Engineer: The target is large ribosomal subunit protein uL4 from Leptospira biflexa serovar Patoc: MKARKYNKEGVFVSEVELPAELFATGISLGAIYDAVKAENANNRQGTHSTKDRSEVRGGGIKPWAQKGTGRARQGSIRAPHFVGGGIIHGPKPRDYSSNLSRSVKKKAVLSILNKKAEENRIAIIEDVEPSSYSTKSIYNILKNMDIAEKGNVGFVVAGENQFLKKSTRNIENLKYVNSKRVVCRDILYNNNLVISESALKELQAQYSKKG

The starting design is a 68-residue minibinder: SEIREELIEMVEEVREMEENGASEEEIEAAKKEVFIYAAKDLTLTEQYRLHERLEDNRYEAAIEFLRQ

Computed backbone of the complex, before any changes:
């Protein structure tokens, strides 16, 4: 699987082969869904409060059902299109919060990377290490890569450069992503994903399964 | 496309399930099936955009998105 590589000014250099440890692992859409769901739930903190939300709907338990129920059709006639008994891709439920989530999260991150690569949405860039603040220079990189106006961009980088981090902050469609702390939402939402060479190596090290 | 028409039908089925008082567990499973099926025609970003609408129970917005 190949991607376009650009220099630190965003000028095309060559095509490169993407590392198989990251980009030849297959795609699990179920893992993506489950991990994003878990990330969203953790963002709100509340596995324990989910029930309250349901209860607060004000539905209360009515015999509501009674209105439609004279006929009881709603609950008894025919299953919805999805066949009542049959939600099948329940891999084992996750009844402990972090360990399976971490494993599923890993599979999900790899699945997202593979899917984005299939869609030709991965670009590799030489490391960008500015020595001063310049939002314009970062925007010009994206413009030279012809992605500045083509949706959201995830910019995955390694290490810490405060000038880079601050230079990206004011670009509305650009998300700065630290390669050591990638979560699914950081890379799922982006139409294009730009990965620095150092970030690519760091991801390889993190996700190399020693099988 | 036929995949998008099928997705619209699936979204309408989720709406019906909610209106008919299906459990939250059943509705969530149906939304997950829409997300997975959408991969046949939508990019991953588009799948997520569709899913955001479903999470908020905005079924007409989801259908409009599929019609683009």
């Amino acid at each position: 699987m190949k991607a376009r590589k650009y220099n630190k000014e965003g000028v095309f250099v060559s095509e490169v082969e993407l590392p198989a440890e990251l980009f030849a692992t297959g795609i699990s859409l179920g893992a993506i869904y489950d991990a994003v769901k878990a990330e969203n739930a953790n963002n709100r903190q509340g596995t324990h409060s989910t029930k309250d939300r349901s209860e607060v709907r004000g539905g209360g338990i009515k015999p509501w059902a009674q209105k439609g129920t004279g006929r009881a059709r709603q609950g008894s006639i025919r299953a919805p299109h999805f066949v009542g008994g049959g939600i099948i891709h329940g891999p084992k439920p996750r009844d402990y919060s972090s360990n399976l989530s971490r494993s599923v999260k890993k599979k999900a991150v790899l699945s997202i990377l593979n899917k984005k690569a299939e869609e030709n949405r991965i670009a590799i860039i030489e490391d960008v290490e500015p020595s001063s603040y310049s939002t314009k220079s970062i925007y010009n990189i994206l413009k030279n890569m012809d992605i500045a106006e083509k949706g959201n961009v995830g910019f995955v980088v390694a290490g810490e450069n405060q000038f880079l981090k601050k230079s990206t902050r004011n670009i509305e469609n650009l998300k700065y992503v630290n390669s050591k702390r990638v979560v699914c939402r950081d890379i799922l939402y982006n139409n294009n994903l730009v990965i620095s060479e150092s970030a690519l190596k760091e991801l390889q090290a993190q996700y190399s399964k020693k099988g | 496309s036929e995949i998008r028409e099928e997705l619209i039908e699936m979204v309408e089925e989720v709406r019906e399930m909610e209106e008919n008082g299906a459990s939250e567990e059943e509705i969530e499973a149906a939304k997950k099936e829409v997300f997975i099926y959408a991969a046949k025609d939508l990019t991953l970003t588009e799948q997520y955009r569709l899913h955001e609408r479903l999470e908020d129970n905005r079924y007409e917005a989801a259908i409009e998105f599929l019609r683009q």

How does it sit?

Analyst: Every structure and outcome here is a prediction, with no binding measurements behind it. On binder helix 2, Glu28 and Lys32 form salt bridges with target Lys37 and Asp34, Phe35 rests against target Ile32 and Tyr33, and Ile36 and Ala39 cover target Leu29. On helix 3, Leu44 nestles among target Ile32, Ile112, Lys115 and Leu188, Thr45 hydrogen-bonds to target Lys116, and Tyr48 and His51 extend the contact surface.

Engineer: Each step changes the best binder so far, the reference. What about Ala39Tyr/His51Val? Those residues touch target Leu29 and Tyr33, respectively.

Analyst: The calculation strongly disfavors the pair. Both contacts survive, and Tyr39 also reaches target Lys115 and hydrogen-bonds to target Glu118, but the binder shifts. The larger ring may disturb its seating, though neither change is isolated.

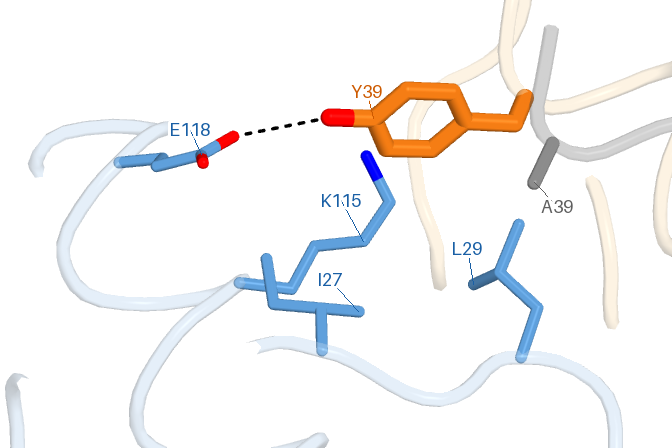
Ala39Tyr, with the old side chain gray, the new one orange, and target Ile27, Leu29, Lys115 and Glu118 blue. The close-ups each come from a single predicted structure, whose polar contacts are dashed; only those that persist from model to model count as bonds in the text.

Engineer: Lys32Met replaces the lysine that lies on target Gly30 and Tyr33 and pairs with target Asp34.

Analyst: It ranks far lower. No reliable placement of the binder emerges, so contacts cannot tell us why.

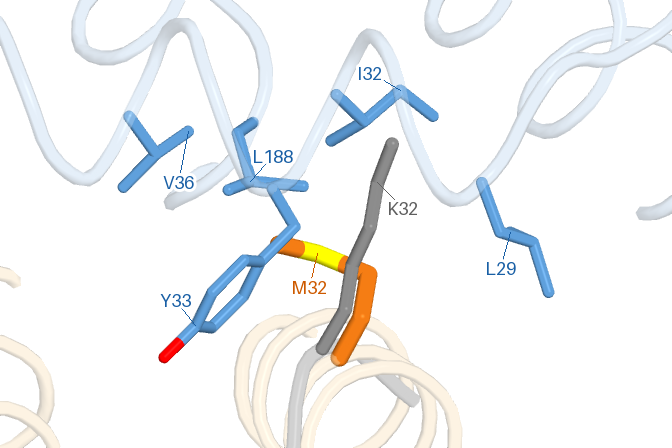
Lys32Met with target Leu29, Ile32, Tyr33, Val36 and Leu188.

Engineer: And Lys32Ser, at that same spot by target Tyr33 and Asp34?

Analyst: That is predicted to be very damaging. The binder sits differently, with Ser32 against target Ile87. Serine may be too short to cover the tyrosine ring.

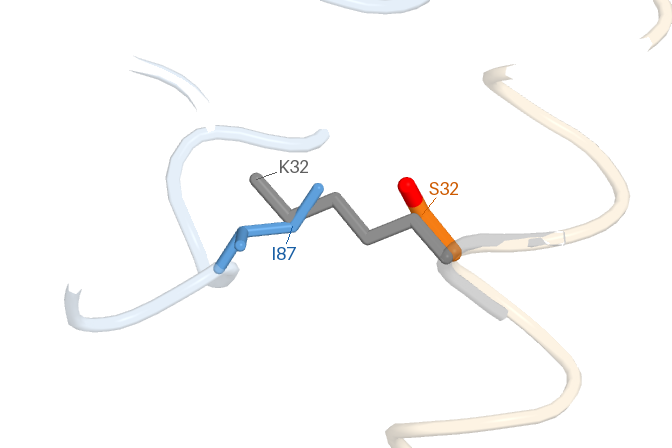
Lys32Ser with target Ile87.

Engineer: In Phe35Leu/Tyr48Asn, the old phenylalanine touches target Ile32 and Tyr33, and the old tyrosine touches target Val36, Leu188 and Tyr189.

Analyst: This ranks far below the reference, and the binder's position becomes uncertain. Removing both rings probably strips too much cover from a hydrophobic surface, but their shares cannot be separated.

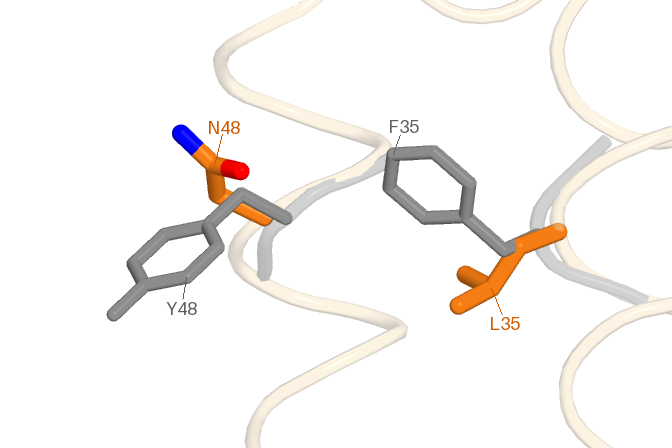
Phe35Leu/Tyr48Asn, with no target residue near enough to draw.

Engineer: Glu13Asn is on helix 1, where the glutamate has no stable contact with the target.

Analyst: The calculation favors it, and it becomes the reference. The binder shifts, yet Asn13 makes no lasting contact either. The interface does not explain the gain.

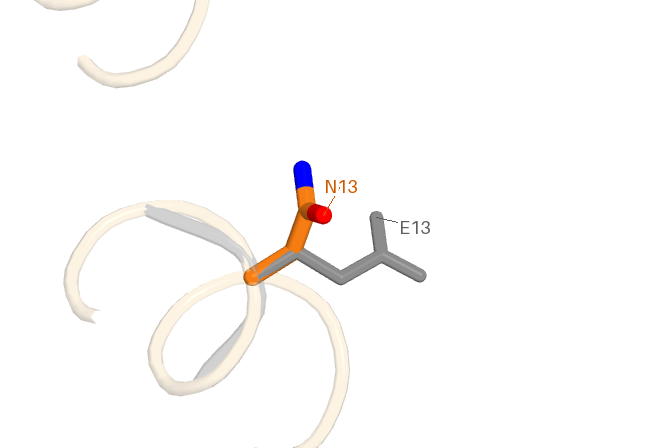
Glu13Asn, with no target residue within drawing range.

Engineer: How about Phe35Met/Glu52Asp? Phe35 rests on target Ile32 and Tyr33, while Glu52 on helix 3 has no regular partner.

Analyst: The pair ranks lower. In a different binding arrangement, Met35 meets target Trp64 and Asp52 hydrogen-bonds to target Tyr189. The flat ring may help hold helix 2 in place, although either change could be responsible.

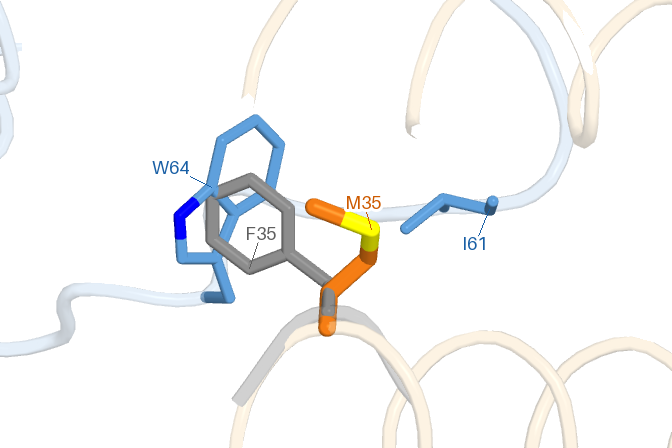
Phe35Met with target Ile61 and Trp64.

Engineer: Ala39Glu puts a charge where alanine touches target Leu29.

Analyst: It is disfavored. Glu39 keeps that contact and forms a salt bridge with target Lys115, but sits near the like charge of target Glu118. As the binder shifts, Phe35 leaves target Ile32 and Tyr48 loses a hydrogen bond to target Arg185. Added bulk and repulsion may outweigh the new bridge.

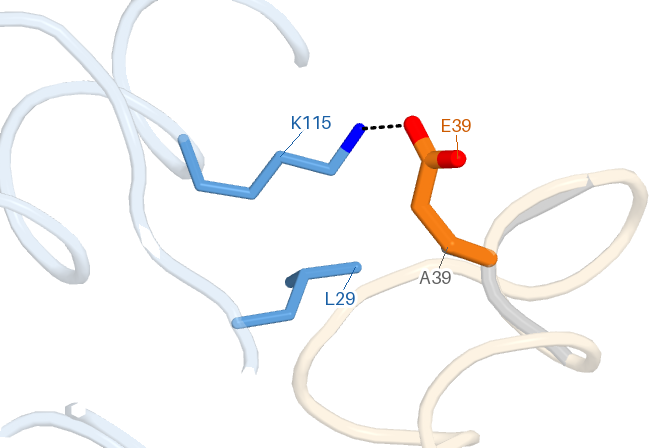
Ala39Glu with target Leu29 and Lys115.

Engineer: What of Lys32Met/Glu52Asp? Here Lys32 contacts target Tyr33 and Asp34, and Glu52 has no consistent contact.

Analyst: Together they are predicted to be tolerated, ranking about level, so the reference stays. The binder adopts another pose, with Met32 on target Tyr33, Gly90 and Pro91 and Asp52 hydrogen-bonded to target Tyr189. Methionine's effect seems to depend on context, since both Asn13 and Asp52 now accompany it.

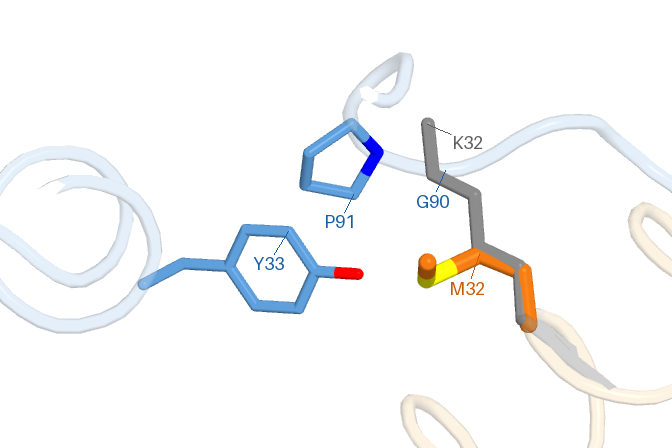
Lys32Met with target Tyr33, Gly90 and Pro91.

Engineer: Tyr48Phe removes a hydroxyl. The tyrosine lies against target Val36, Arg185, Leu188 and Tyr189, hydrogen-bonding to the arginine.

Analyst: The design ranks lower. Phe48 keeps the other neighbors and adds target Ile32 and Tyr33, but leaves the arginine, while Phe35 comes off target Ile32. The polar tip may help orient the ring, and the surrounding packing with it.

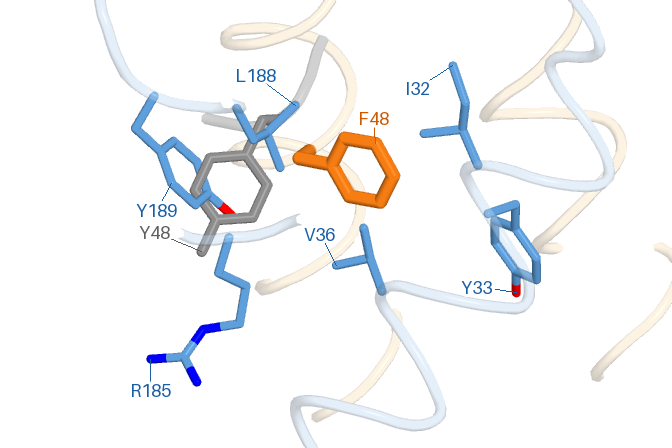
Tyr48Phe with target Ile32, Tyr33, Val36, Arg185, Leu188 and Tyr189.

Engineer: And Tyr48Met, replacing that same ring between target Val36 and Arg185?

Analyst: It is predicted to be damaging. Met48 touches target Val36, Leu188 and Tyr189 but misses the arginine, and Phe35 again loses target Ile32. Hydrophobic character alone apparently cannot reproduce tyrosine's fit.

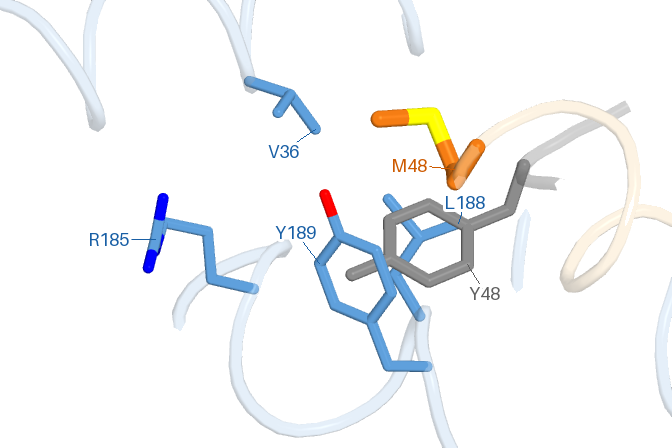
Tyr48Met with target Val36, Arg185, Leu188 and Tyr189.

Engineer: His51Gln changes a helix 3 residue that leans on target Tyr33.

Analyst: This ranks higher and joins Asn13 in the reference. Gln51 lies against target Tyr33 and Val36 and hydrogen-bonds to that tyrosine's backbone. Its flexible amide probably reaches a partner that histidine's ring misses. Ala39 leaves target Leu29, and Tyr48 loses its hydrogen bond to target Arg185, so that bond appears dispensable.

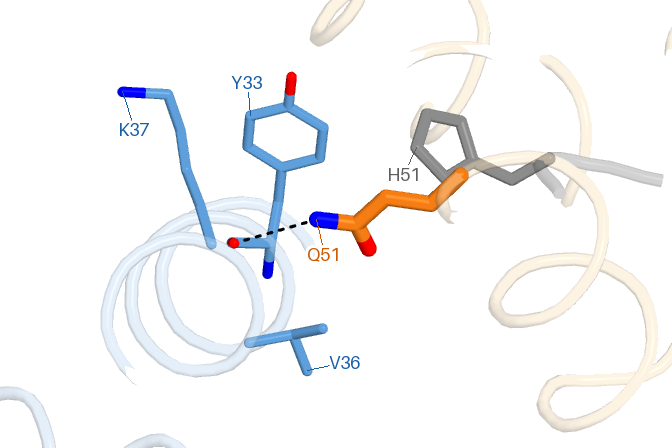
His51Gln with target Tyr33, Val36 and Lys37.

Engineer: Farther along helix 3, Glu55Tyr replaces a hydrogen-bond partner of target Asn40.

Analyst: The ranking is about the same, and the change is not kept. Tyr55 spreads over target Asn40, Arg44 and Pro93, perhaps just offsetting the lost bond.

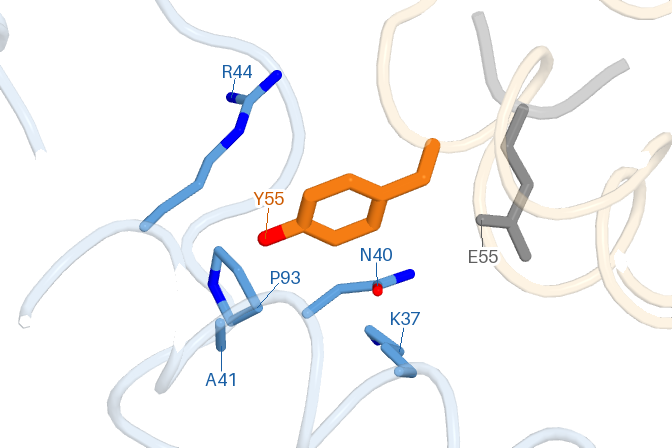
Glu55Tyr with target Lys37, Asn40, Ala41, Arg44 and Pro93.

Engineer: How does Ile36Val/Tyr48Phe fare? Ile36 covers target Leu29, and Tyr48 still touches target Val36, Arg185, Leu188 and Tyr189.

Analyst: It is strongly disfavored. Binder Val36 retains the leucine contact, but Phe48 trades target Arg185 for Ile32. Phe35 loses that isoleucine, and Gln51 loses its backbone hydrogen bond. This resembles the earlier Tyr48Phe disturbance, though the shorter valine may contribute.

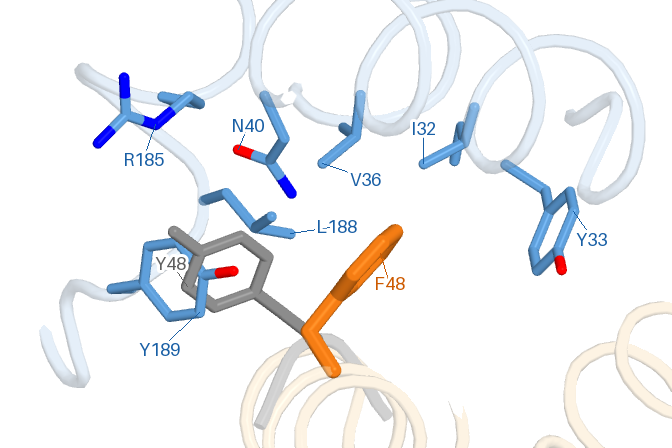
Tyr48Phe with target Ile32, Val36, Arg185, Leu188 and Tyr189 among the residues drawn.

Engineer: Lys32Trp puts a large ring where lysine meets target Gly30, Tyr33 and Asp34.

Analyst: It ranks far lower, with no dependable pose. Tryptophan could be too bulky here, but there are no contacts to confirm that.

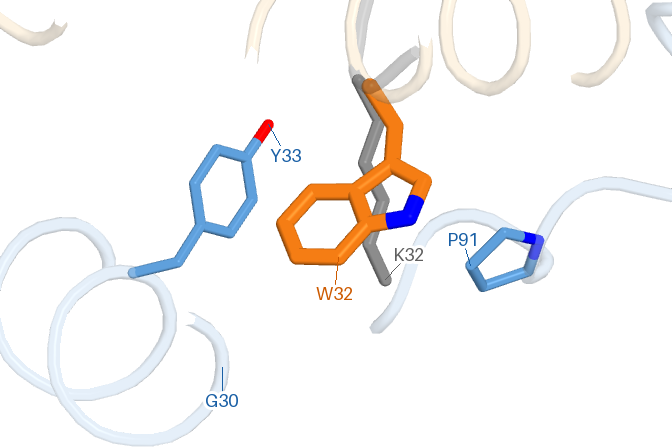
Lys32Trp with target Gly30, Tyr33 and Pro91.

Engineer: Asn57Gly changes a loop residue with no persistent target contact.

Analyst: It is predicted to be tolerated, without a gain, so the reference holds. The binder shifts, and Gly57 makes backbone hydrogen bonds with target Asp52 and Ser54. Glycine's flexibility may permit them, but they bring no evident benefit.

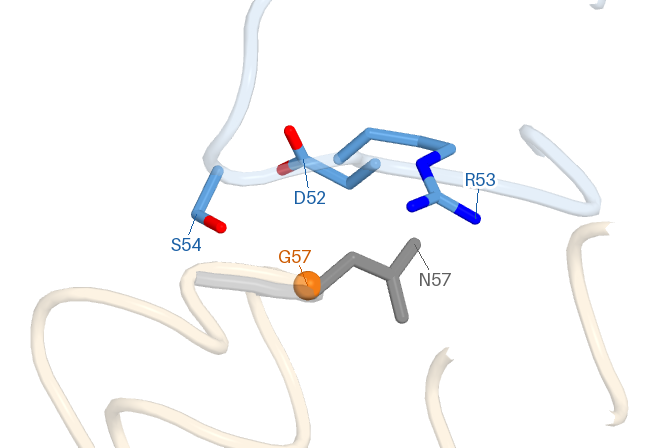
Asn57Gly with target Asp52, Arg53 and Ser54.

Engineer: Consider Ala38Ser/Gln51Phe. Ala38 on helix 2 has no stable partner, while Gln51 touches target Val36 and bonds to the backbone of target Tyr33.

Analyst: The calculation is about neutral, and neither is retained. Ser38 stays out of the interface, and Phe51 lies on target Tyr33, Val36 and Lys37. Broader packing may compensate for the missing hydrogen bond.

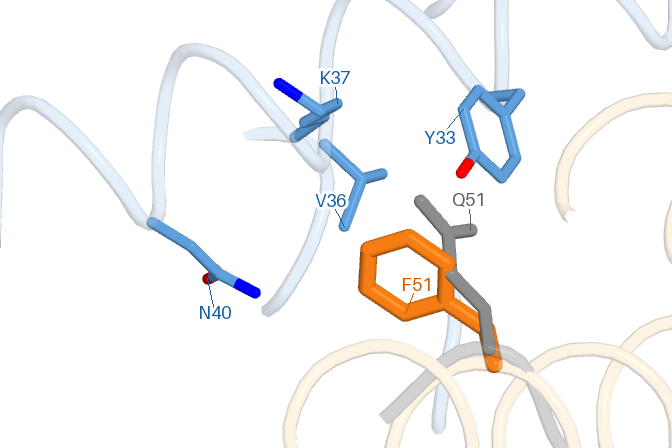
Gln51Phe with target Tyr33, Val36, Lys37 and Asn40.

Engineer: Ala38Ser/Glu55Tyr changes that same unengaged alanine and the glutamate bonded to target Asn40.

Analyst: The combination is predicted to be advantageous, and both enter the reference. Tyr55 rests on target Asn40 and Arg44 and hydrogen-bonds to the backbone of target Ala41. Ser38 still has no steady partner. Since Glu55Tyr alone ranks level, serine may indirectly help the ring settle.

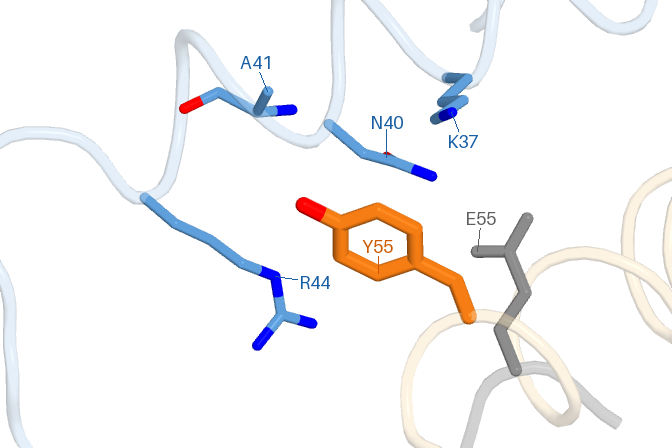
Glu55Tyr with target Lys37, Asn40, Ala41 and Arg44.

Engineer: Arg49Thr shortens a helix 3 residue that only grazes target Asn152, Tyr189 and Asn191.

Analyst: The calculation disfavors it. Thr49 has no consistent target contact. Those light touches may matter, or branched threonine may suit the helix less well.

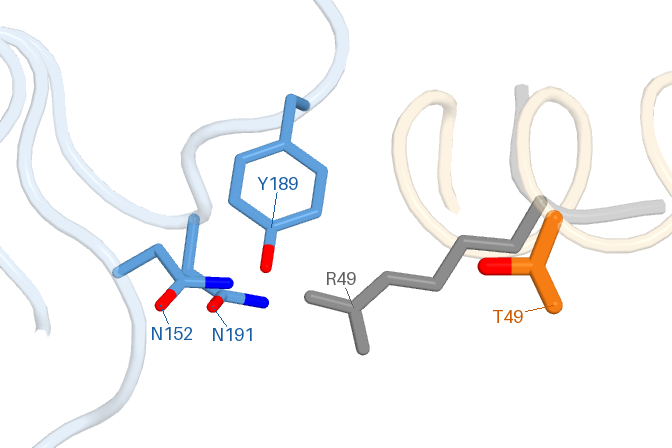
Arg49Thr with target Asn152, Tyr189 and Asn191.

Engineer: Lys32Glu reverses the charge of the residue lying on target Gly30 and Tyr33 and paired with target Asp34.

Analyst: It ranks about level, leaving the reference unchanged. Glu32 stays on target Tyr33 despite the nearby negative aspartate, so the salt bridge seems not to be essential. New contacts from binder Gly21 and Ser23 to target Ala65 may compensate.

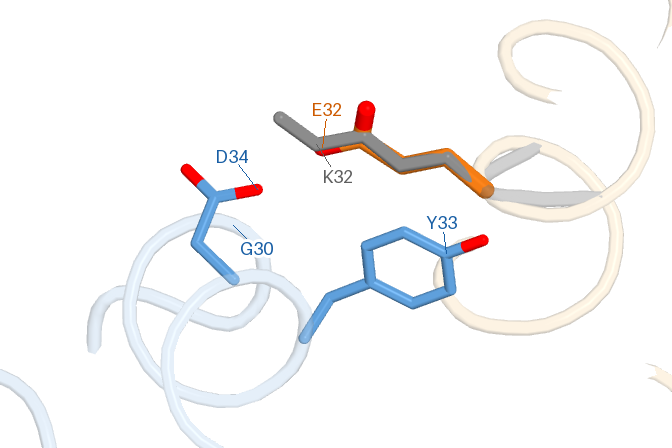
Lys32Glu with target Gly30, Tyr33 and Asp34.

Engineer: Which design ranks highest overall?

Analyst: The one carrying Glu13Asn/Ala38Ser/His51Gln/Glu55Tyr: SEIREELIEMVENVREMEENGASEEEIEAAKKEVFIYSAKDLTLTEQYRLQERLYDNRYEAAIEFLRQ

It ranks far above the start, and its interface is predicted with confidence.

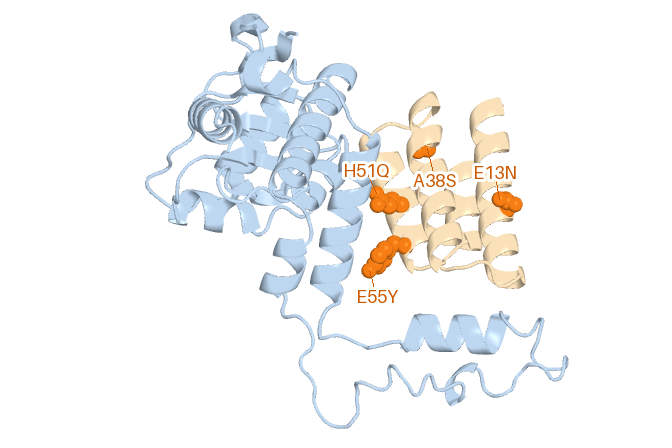
The final complex, with the target pale blue, the binder pale orange, and side chains that differ from the start as orange spheres.

Engineer: What does this target want from a binder?

Analyst: The predictions favor a hydrophobic center, with binder Phe35, Ile36, Leu44 and Tyr48 covering target Leu29, Ile32, Tyr33, Val36, Leu188 and Tyr189. Around it, binder Glu28, Lys32 and Asp56 pair with target Lys37, Asp34 and Arg44, while Thr45, Gln51 and Tyr55 hydrogen-bond to the target's backbone. Tyr55 is favored together with Ser38, and Asn13 helps for reasons the contacts leave open.

They argue against replacing binder Tyr48 with a purely hydrophobic residue or Arg49 with threonine. Designs that enlarge Ala39 or lose the Phe35 ring also rank lower, though mostly with a second change present. At binder position 32, lysine or glutamate is acceptable, methionine depends on context, and serine and tryptophan are strongly disfavored. Extra peripheral contacts generally fail to raise the ranking when the central packing slips.